Engineer: The target is the tape measure protein from Bertelyvirus, possibly a single domain of it: MLSRQTRTQHIVLVTVDPAKFTPEFMEEFRAHFFDYETIEEHIEHLGSLYGRGVIEGFPHEFIEGYGVAKEMGISFKTLVEQTELLYDYEEVEIRP

The starting design is a 93-residue minibinder: MRFDPDLVRERTDDDASLDEGRAGPYALAQRAEDGYLDVELRGYVAVDDDEELWFASPLSLPPGADLEQAARVAEVALPWRIAHLRRLAEERR

A model of the two together, with the target as the first chain:
Amino acid sequence: MLSRQTRTQHIVLVTVDPAKFTPEFMEEFRAHFFDYETIEEHIEHLGSLYGRGVIEGFPHEFIEGYGVAKEMGISFKTLVEQTELLYDYEEVEIRP
Amino acid sequence: MRFDPDLVRERTDDDASLDEGRAGPYALAQRAEDGYLDVELRGYVAVDDDEELWFASPLSLPPGADLEQAARVAEVALPWRIAHLRRLAEERR
């Protein structure tokens, strides 16, 4: 058997309208989904959904917890997508 | 919509296809290798008197999540997704 590691880098621009992230929305999201305190935590979460392929990122896509992306002022843009072969790499860092 | 207390369960090989015989919506959970809890929301929306649209919608929960949290999320996410799909079906008329 032949095994090789690869690394794919995704740099994603996540844009949100902060006026849509009202105190009421933030509290409701914490109560039912995840305990996020800041809009930046939501941005990170949205980026992970997009990068992990959970969502497609289209303007009219319904995103669980947010509703229709465009109506919530959410959009995505891939800035970089690059894959490289890792030669003799013995460690992969996995950080939450 | 009111959900059965057992609405979320661990995904198995038998869940590869939608369970069209199930009475209501449900969700399947599977721990991913990166630690996220992958949840798939499943259900249906009536389009016409004799036609149903079945759906499977992915959702990821952060690594600290368990099945209890997945159930609480599904209780909110399922009705919201169904209402959205019902609205889209009505707009096509």

What is the site like?

Analyst: It spans target helices and loops, mixing aromatic Phe33, Phe34 and Phe62 with charged Glu28, Arg52 and Glu64. Every structure here, and every gain, loss or lack of change, is computed rather than measured.

Engineer: What does D34E/L59N do? Binder Asp34 forms a salt bridge with target Arg52, and binder Leu59 rests against target Glu64.

Analyst: It is expected to reduce affinity sharply, and no reliable pose emerges. Lengthening the acid or making a hydrophobic strand position polar could each be responsible.

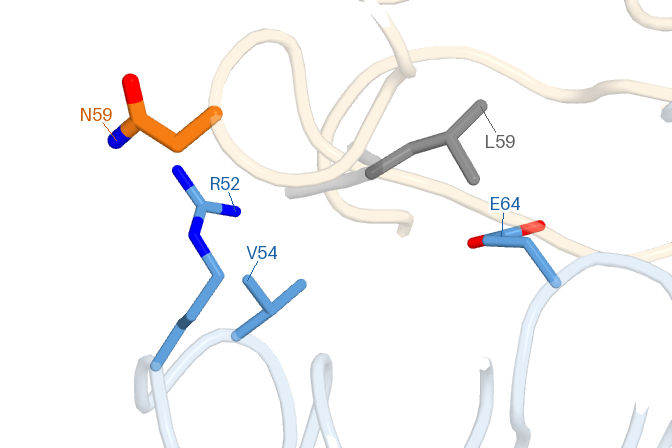
L59N overlaid on the starting pose, with the old side chain gray, the new one orange, and target Arg52, Val54 and Glu64 blue. Here and below, any dashes link polar atoms that lie close in one sampled model; the discussion ignores those that don't recur across predictions.

Engineer: And Y36F/W80R? Binder Tyr36 touches target Arg52, while Trp80, on the binder's helix, lies against target Phe62 and Gly65 through Gly67.

Analyst: A predicted gain, so this mutant becomes the baseline. Binder Phe36 keeps its contact, and Arg80 forms a salt bridge with target Glu28. That charge pair may explain the gain, though neither mutation appears alone.

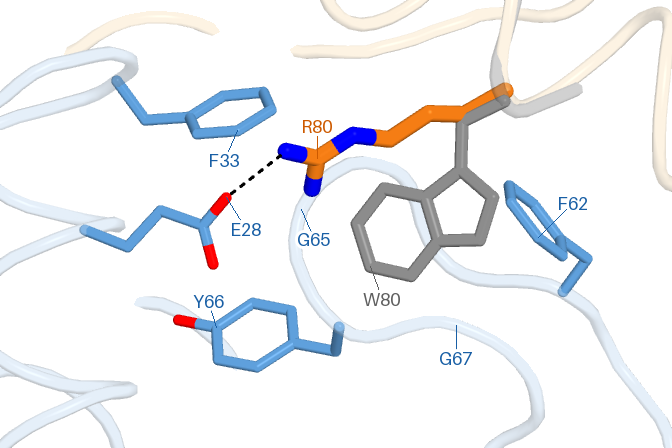
W80R with target Glu28, Phe33 and Phe62.

Engineer: What about S57L/L61I/A77I? Binder Ser57 hydrogen-bonds to target Glu64, and binder Leu61 and Ala77 touch target Phe34 and Phe33, respectively.

Analyst: The predicted loss is large, with no dependable placement. Isoleucine may crowd a space suited to alanine, and leucine cannot make serine's hydrogen bond.

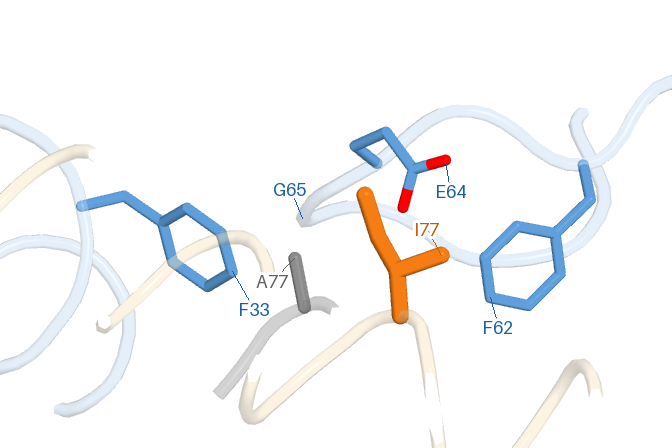
A77I overlaid on the baseline pose, with target Phe33, Phe62 and Glu64.

Engineer: L53E/L59F changes the binder's fourth strand, where Leu53 has no lasting contact and Leu59 meets target Glu64. How does it fare?

Analyst: It is expected to enhance affinity, and both mutations carry forward. Binder Glu53 has no steady partner either, while Phe59 lies against target Glu64. The ring may cover that side chain's carbons better, but its contribution isn't isolated.

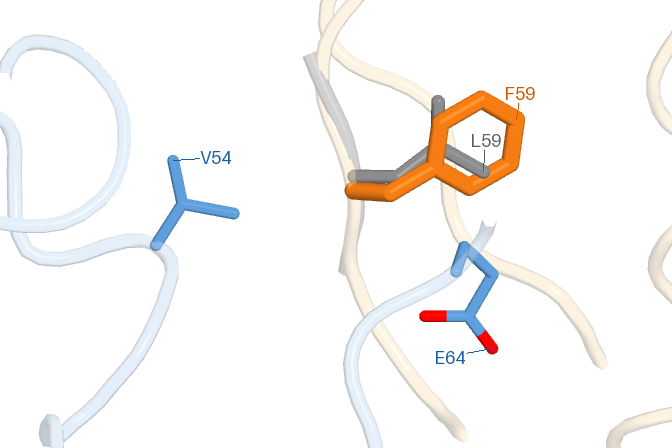
L59F with target Val54 and Glu64.

Engineer: And S60E/P62F? Binder Ser60 hydrogen-bonds to target Arg52, and Pro62, in a binder loop, sits against target Phe34.

Analyst: This is expected to be a much weaker binder. Its Glu60 pairs with target Arg52 and its Phe62 reaches target His45, but binder Asp38 loses its salt bridge to that arginine and Gln69 its hydrogen bond. The new contacts seem to displace more useful ones.

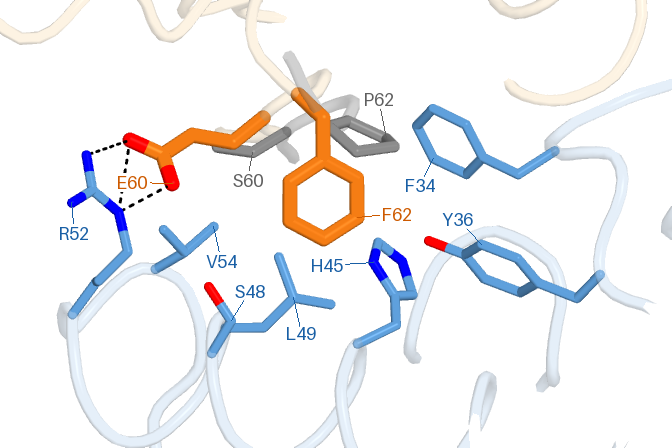
S60E/P62F with target Phe34, His45, Arg52 and Val54.

Engineer: What of L41E/R72W? Leu41, on the binder's third strand, contacts target Glu64, and binder Arg72 grazes target His32.

Analyst: It is predicted to destabilize the complex greatly, leaving the pose uncertain. Repulsion between the new glutamate and target Glu64 is plausible, as is crowding by tryptophan.

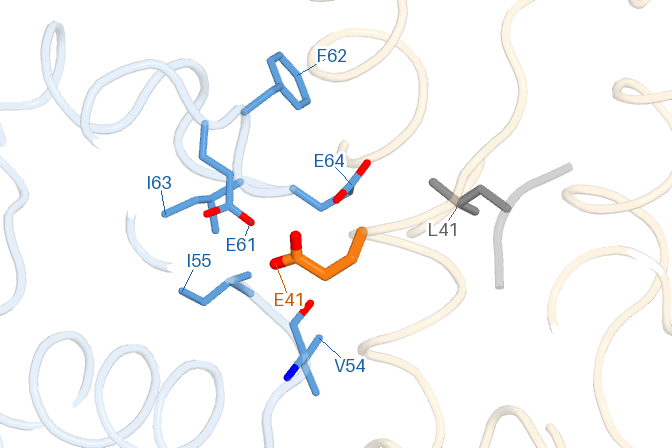
L41E overlaid on the baseline pose, with target Val54, Phe62 and Glu64.

Engineer: And A32L/P62A/R72K? Binder Pro62 meets target Phe34, while binder Ala32 and Arg72 only brush target Arg52 and His32.

Analyst: A large predicted loss. Binder Ala62 still touches target Phe34, but binder Gln69 no longer does, and binder Phe36 leaves target Ser48. Proline's rigidity may help position the surrounding residues.

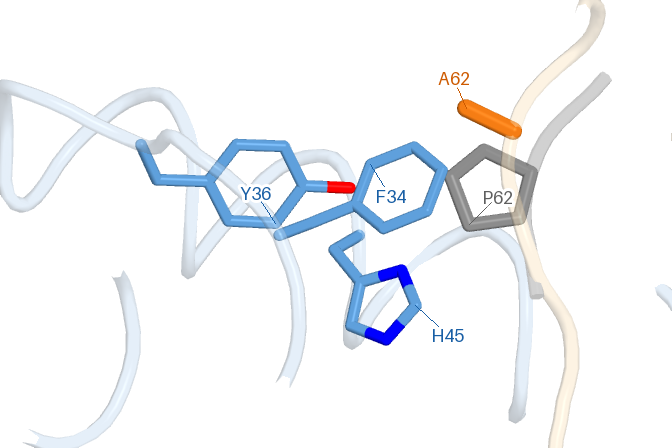
P62A with target Phe34, Tyr36 and His45.

Engineer: How about L18P/E33D/S57A? Binder loop residues Leu18 and Glu33 have no steady target partner, and binder Ser57 now only skims target Glu64.

Analyst: This mutant is predicted to stabilize the complex and becomes the baseline. Contacts at these positions are essentially unchanged, so they don't explain why.

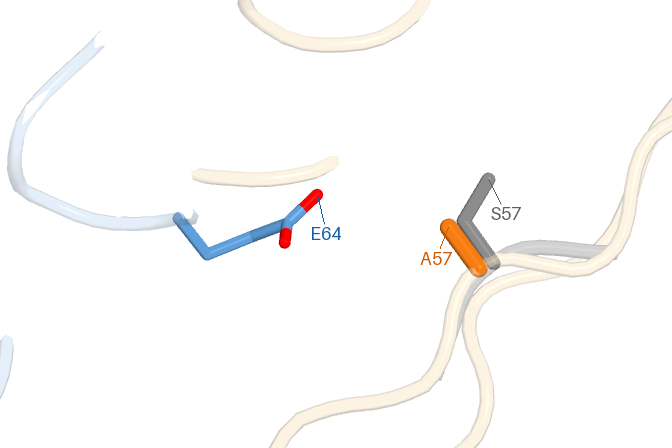
S57A with target Glu64.

Engineer: And A65S/R80H/R81K? Binder Ala65 grazes target Phe34, and binder Arg80 pairs with target Glu28. Binder Arg81 pairs with target Glu64, lies against target Phe62 and hydrogen-bonds to its backbone.

Analyst: Affinity is expected to fall steeply, and the binder cannot be placed reliably. Histidine is shorter and mostly neutral, and lysine lacks arginine's broad hydrogen-bonding group, so both charge pairs may suffer.

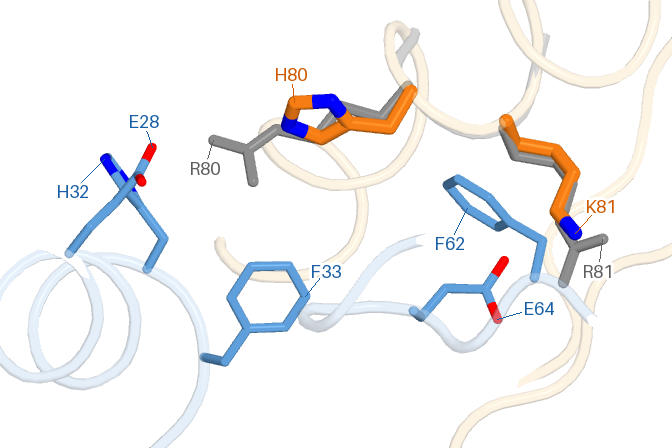
R80H/R81K overlaid on the baseline pose, with target Glu28, Phe62 and Glu64.

Engineer: V76Y/R81F replaces the same Arg81, along with binder Val76, which touches target His32 and Phe33. What follows?

Analyst: A much weaker binder is expected, with no trustworthy pose. Phenylalanine cannot supply arginine's polar bonds, and tyrosine may be too large for valine's place.

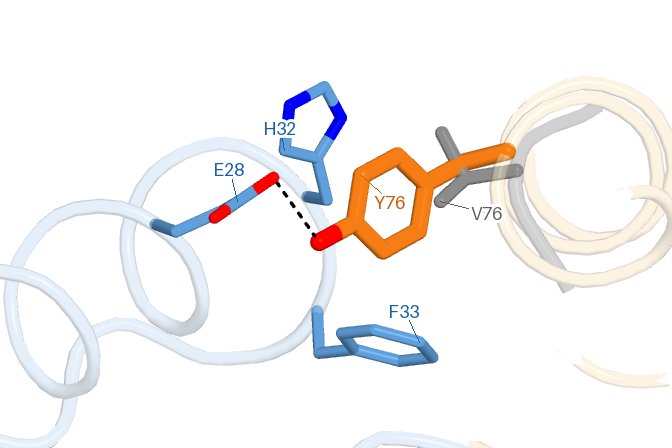
V76Y with target Glu28, His32 and Phe33.

Engineer: What about F59V/H84K? Binder Phe59 covers target Glu64, and binder His84 leans on target Phe62.

Analyst: It is predicted to destabilize the complex severely, and the pose is unresolved. Both mutations remove a ring, which probably costs packing surface.

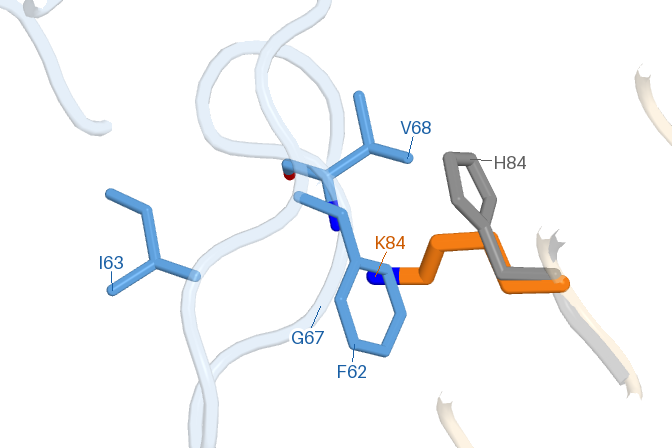
H84K overlaid on the baseline pose, with target Phe62, Gly67 and Val68.

Engineer: And L41I/P62G, where the old binder residues touch target Glu64 and Phe34?

Analyst: The predicted loss is large. Neither replacement holds a steady contact, and binder Phe59 comes away from target Glu64. Glycine may loosen the loop, while isoleucine's branching may fit poorly.

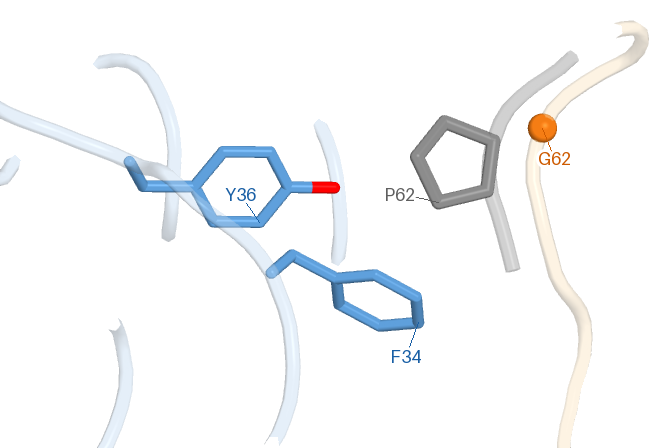
P62G with target Phe34 and Tyr36.

Engineer: How does D34Q/S60W/Q69V fare? Binder Asp34 and Ser60 both engage target Arg52. Binder Gln69 hydrogen-bonds to the backbone of target Phe33 and touches neighboring Phe34.

Analyst: It is expected to reduce affinity greatly. The tryptophan spreads over target Leu49, Arg52 and Val54, but the polar bonds at the mutated positions disappear. Added hydrophobic contact apparently cannot compensate.

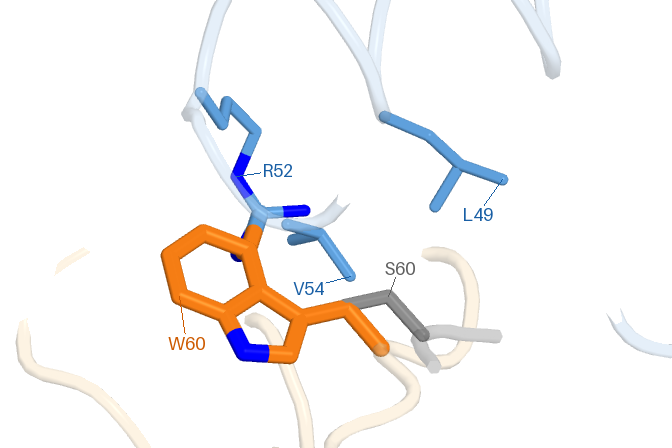
S60W with target Leu49, Arg52 and Val54.

Engineer: And A32I/P62M? Binder Ala32 just reaches target Arg52, and binder Pro62 rests on target Phe34.

Analyst: A large predicted loss. Methionine keeps the contact with target Phe34, yet binder Gln69 loses its own, and binder Asp34 loses its salt bridge. Loop shape may matter more than simply touching that ring, though the isoleucine could contribute.

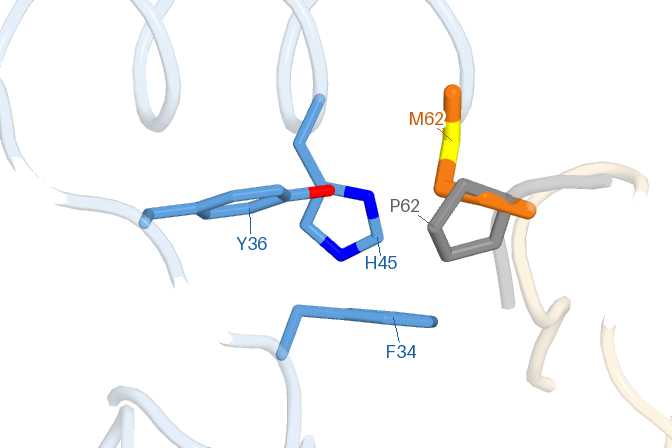
P62M with target Phe34, Tyr36 and His45.

Engineer: What about F36P/Q69R/V73I? Binder Phe36 contacts target Ser48 and Arg52, while binder Gln69 and Val73 both meet target Phe33.

Analyst: This is expected to be a weaker binder. Its Arg69 retains the backbone hydrogen bond and its Ile73 also reaches target Phe34, but binder Asp34 loses its salt bridge. Proline may distort the strand next to that aspartate.

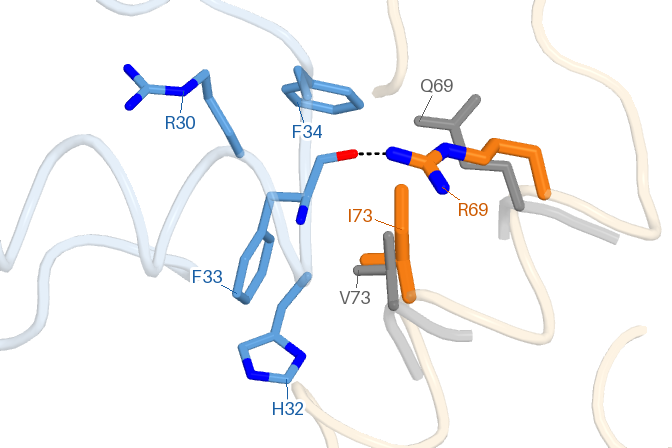
Q69R/V73I with target His32, Phe33 and Phe34.

Engineer: And D38Y/L41F/V73A? Binder Asp38 pairs with target Arg52, and binder Leu41 and Val73 touch target Glu64 and Phe33.

Analyst: Predicted affinity drops sharply. Tyrosine offers a hydrogen bond in place of the salt bridge, phenylalanine hardly reaches target Glu64, and alanine still touches target Phe33. Lost charge and looser packing are both plausible causes.

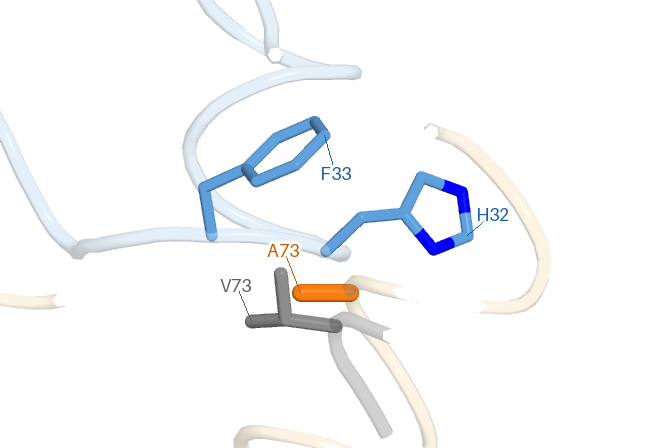
V73A with target His32 and Phe33.

Engineer: How about D38S/P58N/S60M? Binder Asp38 and Ser60 hold target Arg52, and binder Pro58 lightly brushes target Val54 and Glu64.

Analyst: A predicted loss. Asparagine settles against target Val54 and methionine against target Leu49 and Arg52, but binder Ser38 has no lasting contact. That arginine seems to favor polar partners here over extra packing.

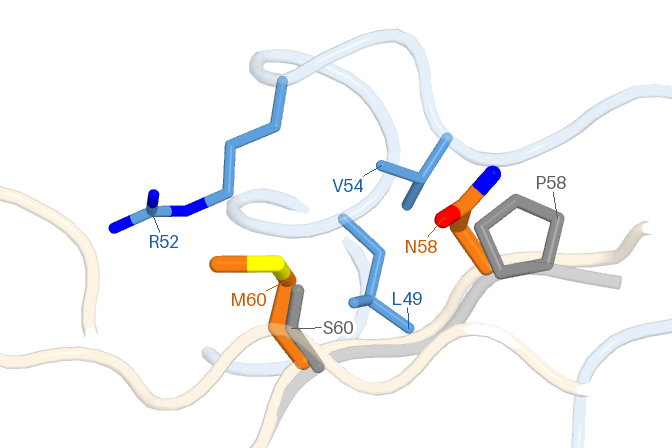
P58N/S60M with target Leu49, Arg52 and Val54.

Engineer: And L41E/R81K? Both old binder residues contact target Glu64, and the arginine also engages target Phe62.

Analyst: It is predicted to destabilize the complex strongly, with no credible pose. Glutamate may repel target Glu64, and lysine may not reproduce arginine's hydrogen bonding. Each appears in an earlier large predicted loss, but never alone.

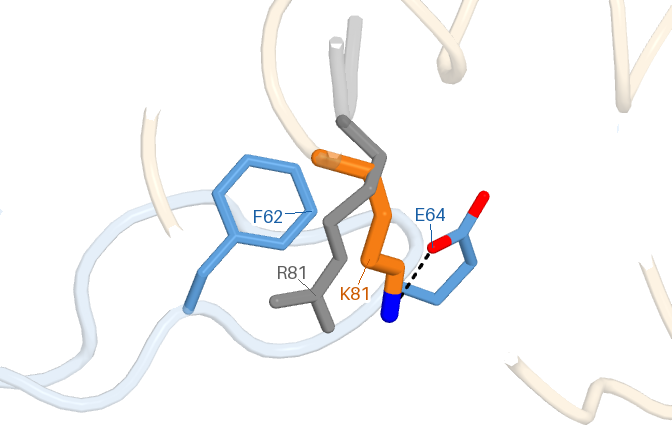
R81K with target Phe62 and Glu64.

Engineer: Which design comes out best?

Analyst: The one carrying Y36F/W80R, L53E/L59F and L18P/E33D/S57A. Its interface is modelled confidently, and it is expected to be a much stronger binder than the start: MRFDPDLVRERTDDDASPDEGRAGPYALAQRADDGFLDVELRGYVAVDDDEEEWFAAPFSLPPGADLEQAARVAEVALPRRIAHLRRLAEERR

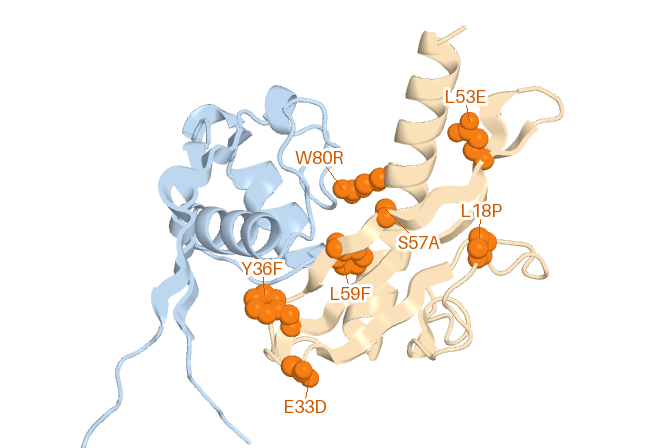
The final complex, with the target pale blue, the binder pale orange, and side chains that differ from the start as orange spheres.

Engineer: So what does this target want from a binder?

Analyst: Around target Arg52, the predictions favor binder aspartates at 34 and 38, a small hydrogen-bonding serine at 60 and an aromatic ring at 36. Against target Phe33 and Phe34, they favor the binder's rigid Pro62, hydrogen-bonding Gln69 and compact Val73, Val76 and Ala77.

Target Glu64 is best served by hydrophobic binder Leu41 and Phe59 together with positively charged Arg81. That arginine and binder His84 also hold target Phe62, while binder Arg80 pairs with target Glu28.

On the binder, the predictions argue against an acid at 41, larger residues at 60, replacing Pro62 or Arg81, and trading salt bridges for bulk. Because every mutant combines mutations, each of these preferences remains an inference.